The target was large ribosomal subunit protein uL13.

Target sequence: MTTYSPKLKDIKREWHLVDLKARILGRVASEIAQLLIGKHKVYYVSHLDCGDYVVCLNASKIKVSGGKEDKKIYYRHSGYPGGLKEVTFRQQMEKNPRKIIEMAIKNMLPKNKLRDKRMARLKVFSGQNHNFEDKFSSKKNKKENKEDKKVKKNK

Starting minibinder: GEEEDKLMNLFVKFMLIQEEYLEKGLYSKKEMYRIADSLAQEGLDMGLDEERIEQMLANMKEMIDEEQ

Structure prediction before any mutation:
């Protein structure tokens, strides 16, 4: 029996589907970061890129801690006389959810030469439609077929 | 836990401001550095961990430097 020490060829990359609807950004971002790093794997080593692919759905429906999605954020800008600017999390997530989610997750990754490779495996979609369905046609999809067959039999 | 949530909320606030400024043509690296420093101070006033605030601030400044 050899003492296990993974080599790059021994690393198996899995695909994870994460539904962001109603999830708390900071908490789910930490979970996604662990998957991208590969720390969930028994053979994890920090000098090899052990991470997986993560596909995120419903990014525009993510929440923040404390129910602050509609809380107005006031900030001062030197170019506005007496001015406060107002922005809400919900407003920005309707416009550009992908960038916000990606930056939050990038913030949780170690700053090393692997970070760009890890971020490249993250796929963020604002809705439920994605183009990686061939990666998820596994045994898990077959377990859900029982409900689909029941519906089809009912005319 | 709660400290991580508060830190993330500060970082989210930074991201929202950056995106709003970019969208409205108000973006300035000088102003964004000032905002990043202000948010870091807000974290210190909340009693959050100084090392984690410094890391958050460094990440904010990296995001500023990466914009054109």
């Amino acid at each position: 029996m050899t003492t296990y020490s993974p080599k790059l060829k021994d690393i198996k990359r899995e695909w994870h589907l994460v539904d962001l609807k109603a999830r708390i950004l900071g908490r789910v971002a930490s979970e996604i970061a662990q998957l991208l790093i590969g720390k969930h794997k028994v053979y994890y080593v920090s000098h090899l890129d052990c991470g997986d692919y993560v596909v995120c759905l419903n990014a525009s429906k993510i929440k923040v801690s404390g129910g602050k999605e509609d809380k107005k954020i006031y900030y001062r800008h030197s170019g506005y006389p007496g001015g406060l600017k107002e922005v809400t999390f919900r407003q920005q997530m309707e416009k550009n959810p992908r960038k916000i989610i990606e930056m939050a997750i990038k913030n949780m990754l170690p700053k090393n030469k692997l970070r760009d490779k890890r971020m490249a495996r993250l796929k963020v979609f604002s809705g439920q439609n994605h183009n990686f369905e061939d990666k998820f046609s596994s045994k898990k999809n077959k377990k859900e077929n029982k409900e689909d067959k029941k519906v089809k039999k009912n005319k | 836990g709660e400290e991580e949530d508060k830190l993330m909320n500060l970082f989210v606030k930074f991201m929202l401001i950056q995106e709003e400024y970019l969208e409205k043509g108000l973006y300035s690296k000088k102003e964004m550095y000032r905002i990043a420093d202000s948010l870091a101070q807000e974290g210190l006033d909340m009693g959050l961990d100084e090392e984690r605030i410094e890391q958050m601030l460094a990440n904010m400044k990296e995001m500023i430097d990466e914009e054109q």

All structures and outcomes described here came from prediction rather than experiment.

The first mutant was M8L+E31Y+A58D. In the starting binder, Met8 lay against the target's Leu25, Gly26, Ala104 and Met108, Glu31 hydrogen-bonded to target Ser78, and Ala58 grazed target Lys111. All told, the mutant was predicted to bind far more weakly. It had no reliable docked structure, so the loss could not be traced to any one mutation.

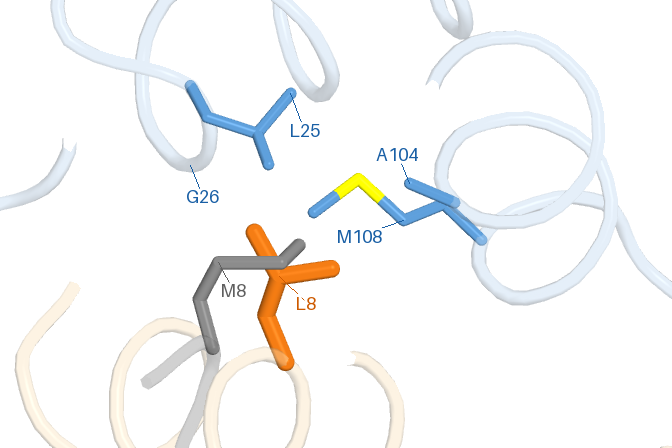
M8L, with the old side chain in gray, the new one in orange, and target Leu25, Gly26, Ala104 and Met108 in blue. Only one of the repeated predictions is pictured each time, with dashes for its possible hydrogen bonds; the text goes by what most predictions agree on, which may be fewer bonds.

E20L replaced a glutamate that touched target Val87 and hydrogen-bonded to target Gln92. Set against the incumbent, still the starting design, it was predicted to perform about equally. Leu20 rested on target Tyr75 instead, perhaps trading a polar contact for a nonpolar one of similar value.

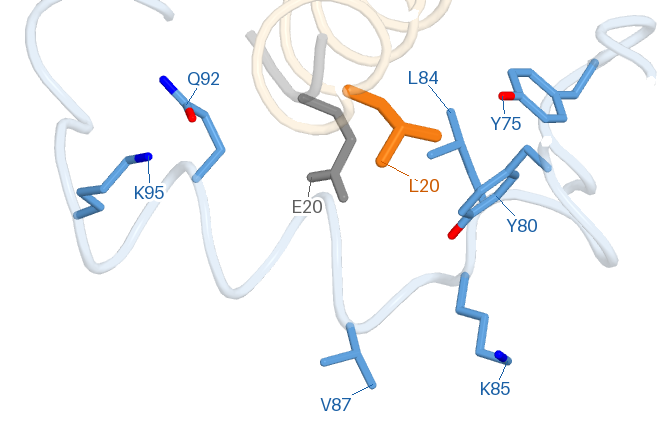
E20L with target Tyr75, Val87 and Gln92.

E19S shortened a side chain that lay along target Lys99 and formed a salt bridge with it. This left an equally good binder, roughly, in the prediction. Ser19 hydrogen-bonded to target Gln92, while binder Glu20 lost contact with target Val87. The new bond may have offset the losses.

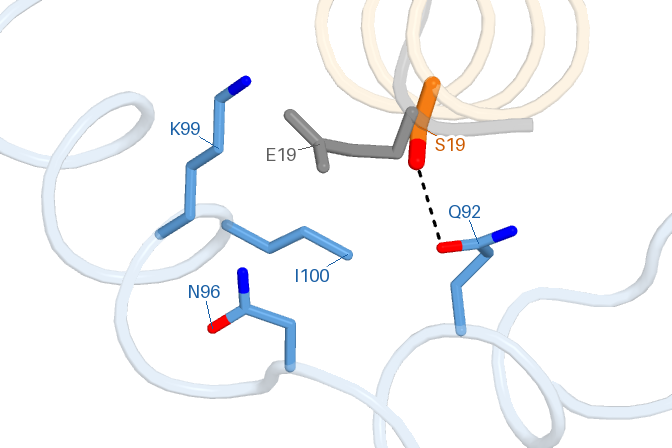
E19S with target Gln92, Lys99 and Ile100.

E23K reversed the charge of a residue that touched target Lys95 and was salt-bridged to it. Binding-wise, the mutant was predicted to be impaired. Lys23 put a positive charge beside that same lysine, and binder Glu20 slipped off target Val87. Exchanging attraction for repulsion was the likely cost.

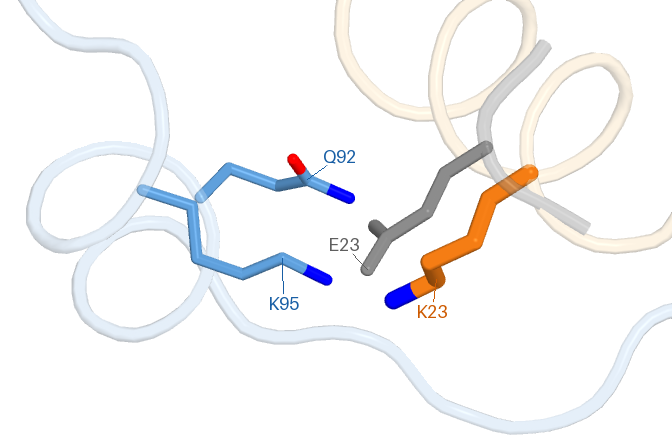
E23K with target Gln92 and Lys95.

L16P changed a leucine in the binder's first helix that nestled against target Ile73, Phe89 and Gln92. Overall, predicted binding was much weaker, and the mutant could not be placed on the target with confidence. Proline lacks the backbone hydrogen that a helix needs, so it probably distorted this helix as well as removing leucine's hydrophobic contacts.

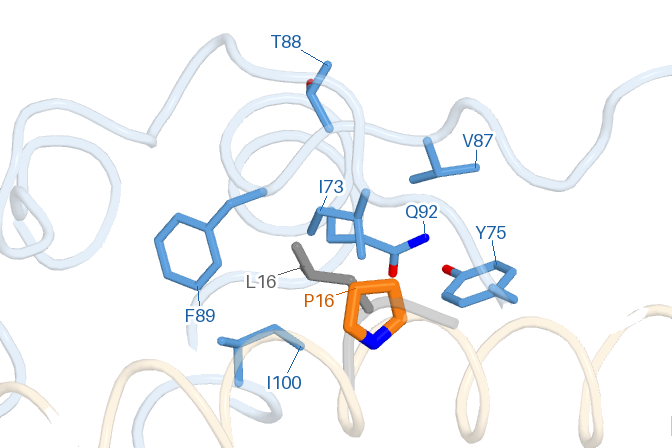
L16P with target Ile73, Phe89 and Gln92.

E23W put a large aromatic ring in place of the glutamate paired with target Lys95. The mutant was predicted to underperform the incumbent. Trp23 found no lasting partner, and elsewhere binder Leu26 left target Tyr80 and binder Glu31 lost its bond to target Ser78. With both lysine and tryptophan falling short, the missing salt bridge seemed the simplest shared cause.

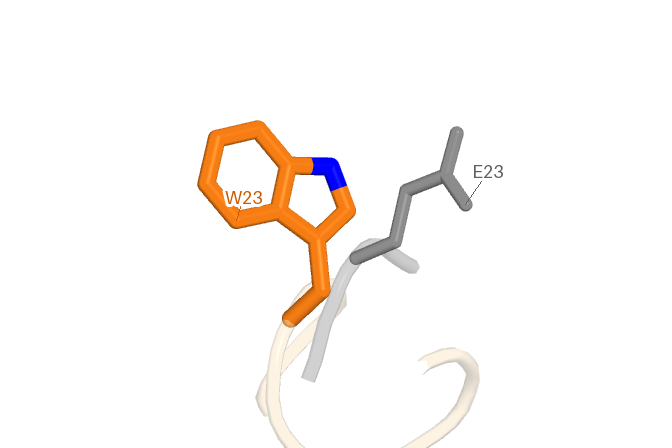
E23W, with the old binder laid onto the new pose and no target residue near enough to be drawn.

L16M offered a flexible, unbranched side chain where leucine met target Ile73, Phe89 and Gln92. It left the binder's predicted strength about where it was. Met16 kept those partners and reached target Val87 and Thr88, though binder Glu20 lost Val87. The site apparently accepted another hydrophobic residue, but wider reach brought no net gain.

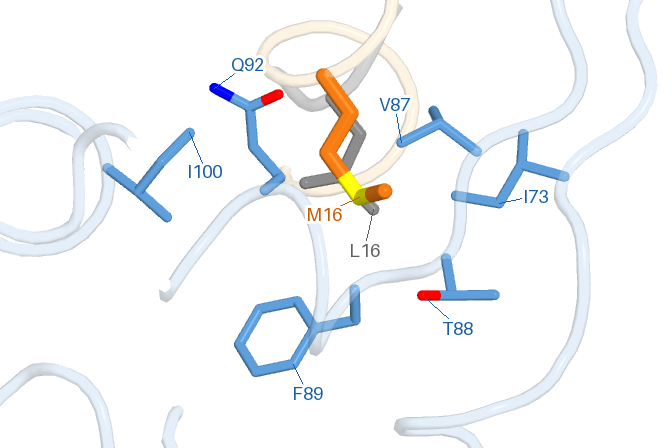
L16M with target Ile73, Val87, Thr88, Phe89 and Gln92.

K13R+L16E+E23Q altered Lys13, which leaned on target Ile73, along with Leu16 in the adjoining hydrophobic patch and Glu23, the partner of target Lys95. In terms of predicted binding, the mutant was severely impaired. No dependable pose emerged. A carboxylate beside target Ile73 and Phe89 was a plausible culprit, since burying charge is costly, but the salt bridge at position 23 was removed too.

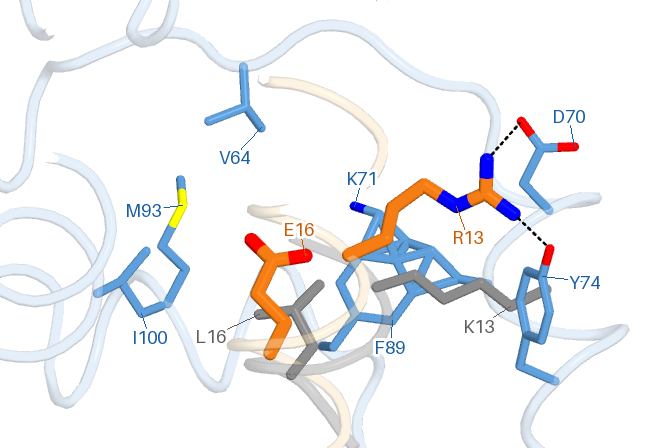
L16E and K13R with target Val64, Tyr74, Phe89 and Ile100.

N9A removed an amide that hydrogen-bonded to the backbone of target Ser65. On balance, the mutant was predicted to bind no differently. Ala9 only brushed Ser65. Binder Glu4 gained a hydrogen bond to target Ser30, and binder Asp5 gained contacts with target Ile24 and the Arg27 backbone, while binder Glu66 and Glu67 lost their salt bridges to target Lys106 and Lys99. These shifts may have cancelled out.

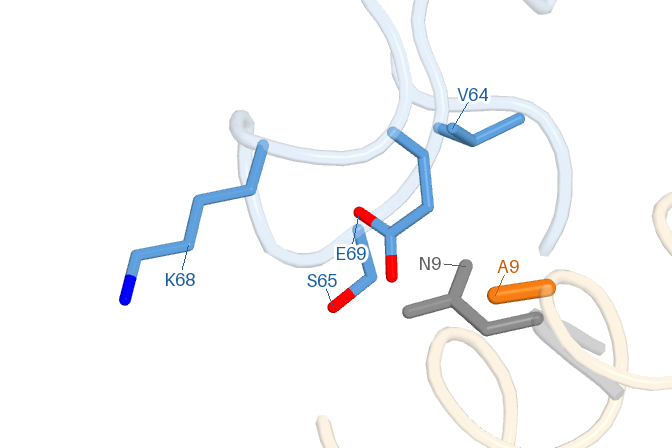
N9A with target Val64, Ser65 and Lys68.

F11Y+L16K+R34K changed Phe11, which sat against target Ala104 and Asn107, Leu16 beside target Ile73 and Phe89, and Arg34, which hydrogen-bonded to the backbone of target Arg76. The mutant was predicted to fall far below the incumbent, and its placement was unreliable. A charge at position 16 was again suspect, although the other mutations could have contributed.

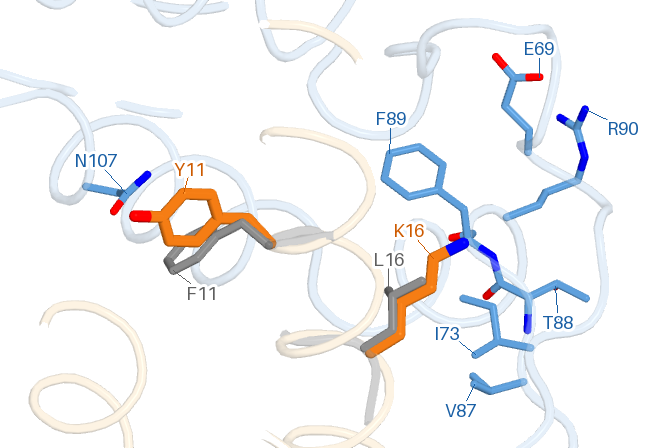
L16K and F11Y, laid onto the earlier design's pose, with target Ile73, Val87, Phe89 and Asn107.

L16I moved the branch point of the side chain facing target Ile73, Phe89 and Gln92. It made the design a stronger binder in the prediction and became the incumbent. Ile16 held those contacts and added target Val87. Methionine had also reached Val87 without benefit, so the gain more likely came from shape: isoleucine branches next to the backbone and may have fitted the patch more snugly.

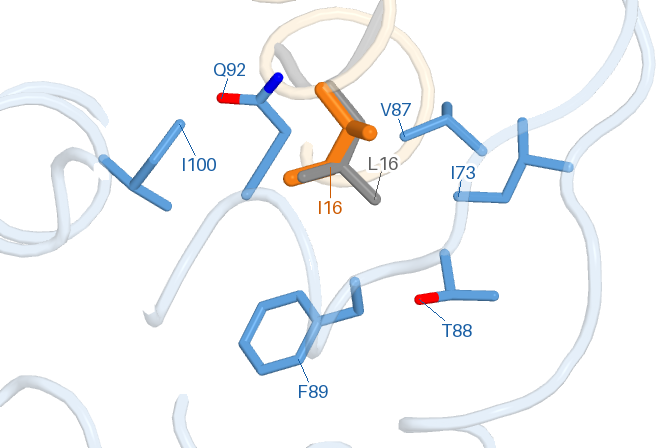
L16I with target Ile73, Val87, Phe89 and Gln92.

E20R+L22A+E31T was built on the L16I design. There, Glu20 touched target Leu84 and Val87 and hydrogen-bonded to Gln92, Leu22 skimmed target Lys99, and Glu31 met target His77 and hydrogen-bonded to Ser78. Predicted binding was impaired. Arg20 hydrogen-bonded to target Tyr75 and still touched Val87, but brought positive charge near target Lys95. Ala22 and Thr31 made no persistent contact, and binder Met8, Ile16 and Tyr21 lost target Leu25, Val87 and His77, respectively. Repulsion and the lost glutamate hydrogen bonds could each have mattered.

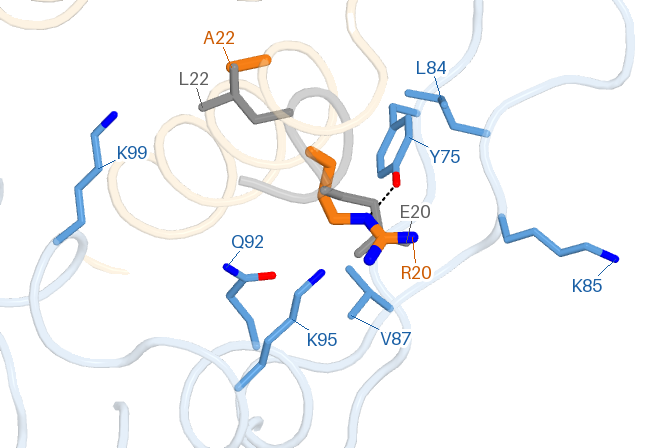
E20R and L22A with target Tyr75, Val87, Gln92, Lys95 and Lys99.

In Y21E+E51Q+A58S, the outgoing Tyr21 had lain against target Tyr75, His77 and Leu84 and hydrogen-bonded to the Arg76 backbone. Glu51 had no regular target partner, and Ala58 only grazed target Lys111. Taken together, the mutations were predicted to strengthen binding, and all were carried into the new incumbent. Glu21 lay against target Tyr75 and His77, hydrogen-bonded to both, and formed a salt bridge with Lys85. Binder Glu19 also gained target Gln92 and Ile100, and binder Ile35 reached target Tyr75. Gln51 and Ser58 remained as detached as their predecessors. An acid suited the polar, basic surroundings of position 21, but no mutant isolated its contribution.

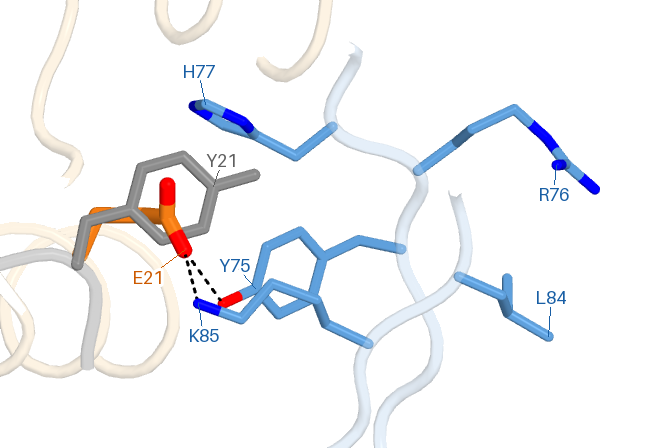
Y21E with target Tyr75, His77 and Lys85.

E20L was then tried on this new background, where Glu20 still touched target Val87 and hydrogen-bonded to Gln92. This time it was predicted to trail the incumbent by a wide margin. Leu20 contacted target Tyr75 and Val87, and binder Asn59 settled against target Asn107, but binder Glu19 lost target Gln92 and binder Leu26 lost its backbone hydrogen bond to target His77. The contacts did not fully explain so large a drop from a previously neutral mutation. The value of Glu20 appeared to depend on the rest of the binder.

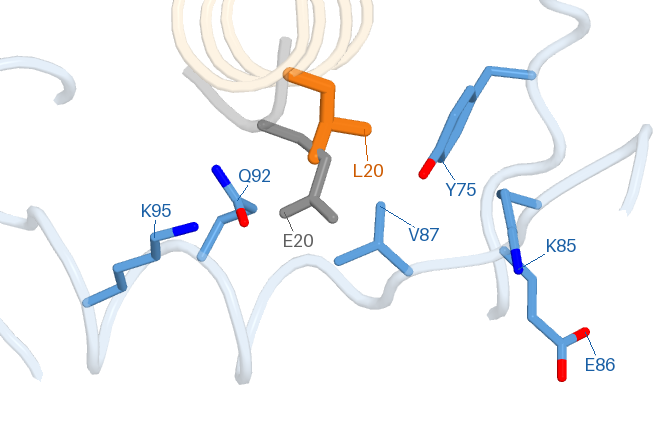
E20L with target Tyr75, Val87 and Gln92.

M8F introduced a ring at a position where methionine now touched only target Leu25 and Gly26. It yielded a stronger predicted binder and took over as the incumbent. Phe8 kept both contacts and extended to target Met108. Elsewhere, binder Glu21 gained contact and a hydrogen bond with target Tyr80, and binder Asn59 hydrogen-bonded to target Asn107. A broad, rigid ring probably covered this nonpolar surface better than a flexible chain, helped by the open space that a glycine leaves.

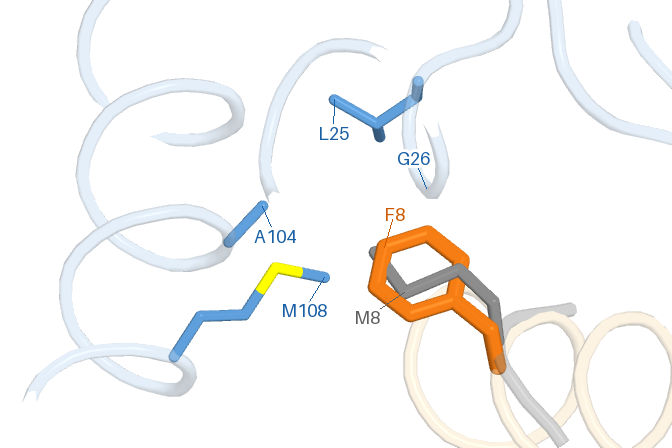
M8F with target Leu25, Gly26 and Met108.

F8M+V12M+E20K took that ring away from target Leu25, Gly26 and Met108, lengthened Val12, which touched target Val64 and Phe89, and reversed the charge of Glu20 beside target Val87 and Gln92. Binding-wise, the mutant was predicted to be badly impaired. Met8 kept the ring's partners and added target Ala104, while Met12 met target Leu25, Phe89 and Ile100. Lys20 lay on target Tyr75, close to the like-charged Lys95. Binder Ser58 and Asn59 gained hydrogen bonds to target Lys111 and the Asn107 backbone, but binder Asp5 lost its bond to target Ser65, and binder Ile16 and Ile17 lost target Ile100 and Ile73. Undoing M8F and adding repulsion were both likely costs, and the effect of V12M could not be separated.

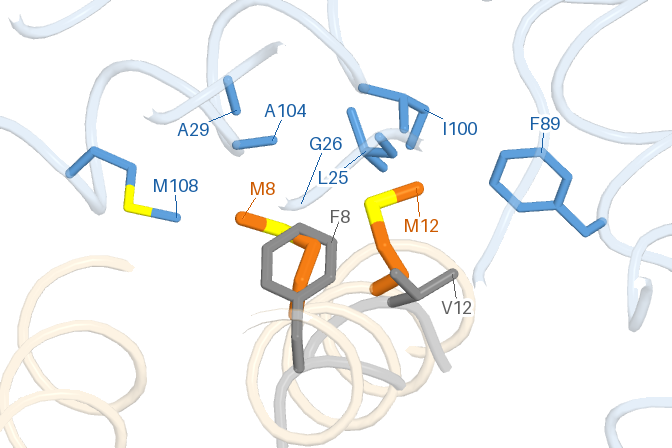
F8M and V12M with target Leu25, Gly26, Phe89, Ile100 and Met108.

I16V trimmed a carbon from the side chain that now touched target Ile73, Val87, Phe89, Gln92 and Ile100. All told, the mutant was predicted to bind about as well, and the incumbent stayed. Val16 gave up only Ile100. Valine shares isoleucine's branching next to the backbone, which supported the idea that shape mattered more here than reach.

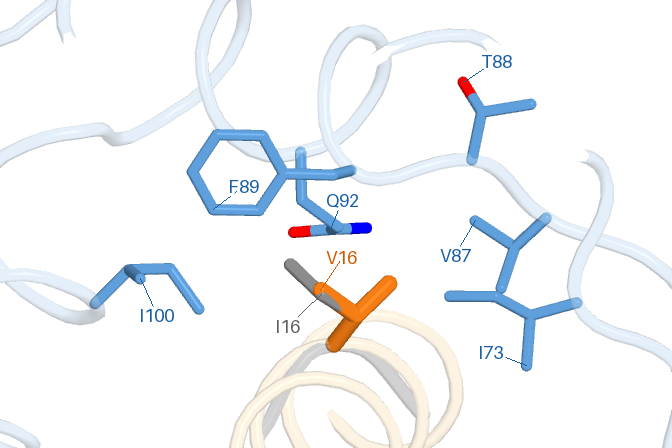
I16V with target Ile73, Val87, Phe89, Gln92 and Ile100.

The best design overall carried M8F+L16I+Y21E+E51Q+A58S. It was predicted to bind far better than the starting design, with a confidently modelled interface.

Final minibinder: GEEEDKLFNLFVKFMIIQEEELEKGLYSKKEMYRIADSLAQEGLDMGLDEQRIEQMLSNMKEMIDEEQ

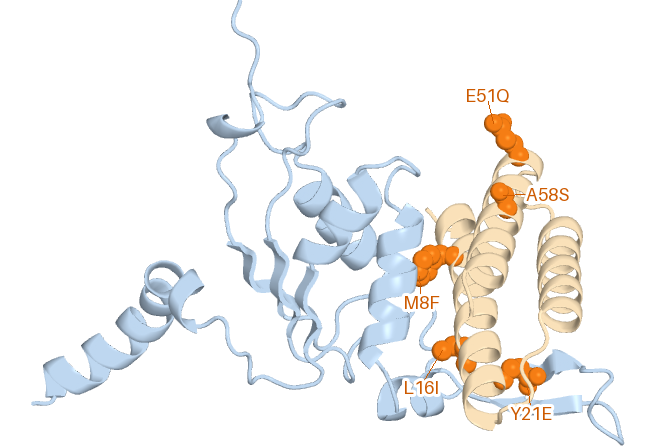
The final complex, with the target in pale blue, the binder in pale orange and the side chains that differ from the start as orange spheres.

The predictions favored a binder whose first helix presented a hydrophobic face bordered by acids. Position 8 did best with phenylalanine over target Leu25, Gly26 and Met108. Position 16 preferred a hydrophobic side chain branched next to the backbone, isoleucine or valine, against target Ile73, Val87 and Phe89. Binder Phe11, Val12, Met15 and Ile17 completed that face, though none was varied alone.

Along the border, the predictions favored glutamate at position 23 for target Lys95 and, in the improved background, at position 20 for target Gln92. Glu21, which ended up hydrogen-bonded to target Tyr75, His77 and Tyr80, was worth keeping, although it arrived with other mutations. Binder Asp5, Glu62, Glu66 and Glu67 paired with further basic target residues but went untested. Positions 9 and 19 each tolerated a smaller residue in the starting design.

The changes to avoid were proline at position 16, lysine or tryptophan at 23, and leucine at 20 in the improved binder. Charge at 16 and positive charge at 20 also looked unfavorable, though that evidence came only from combined mutations.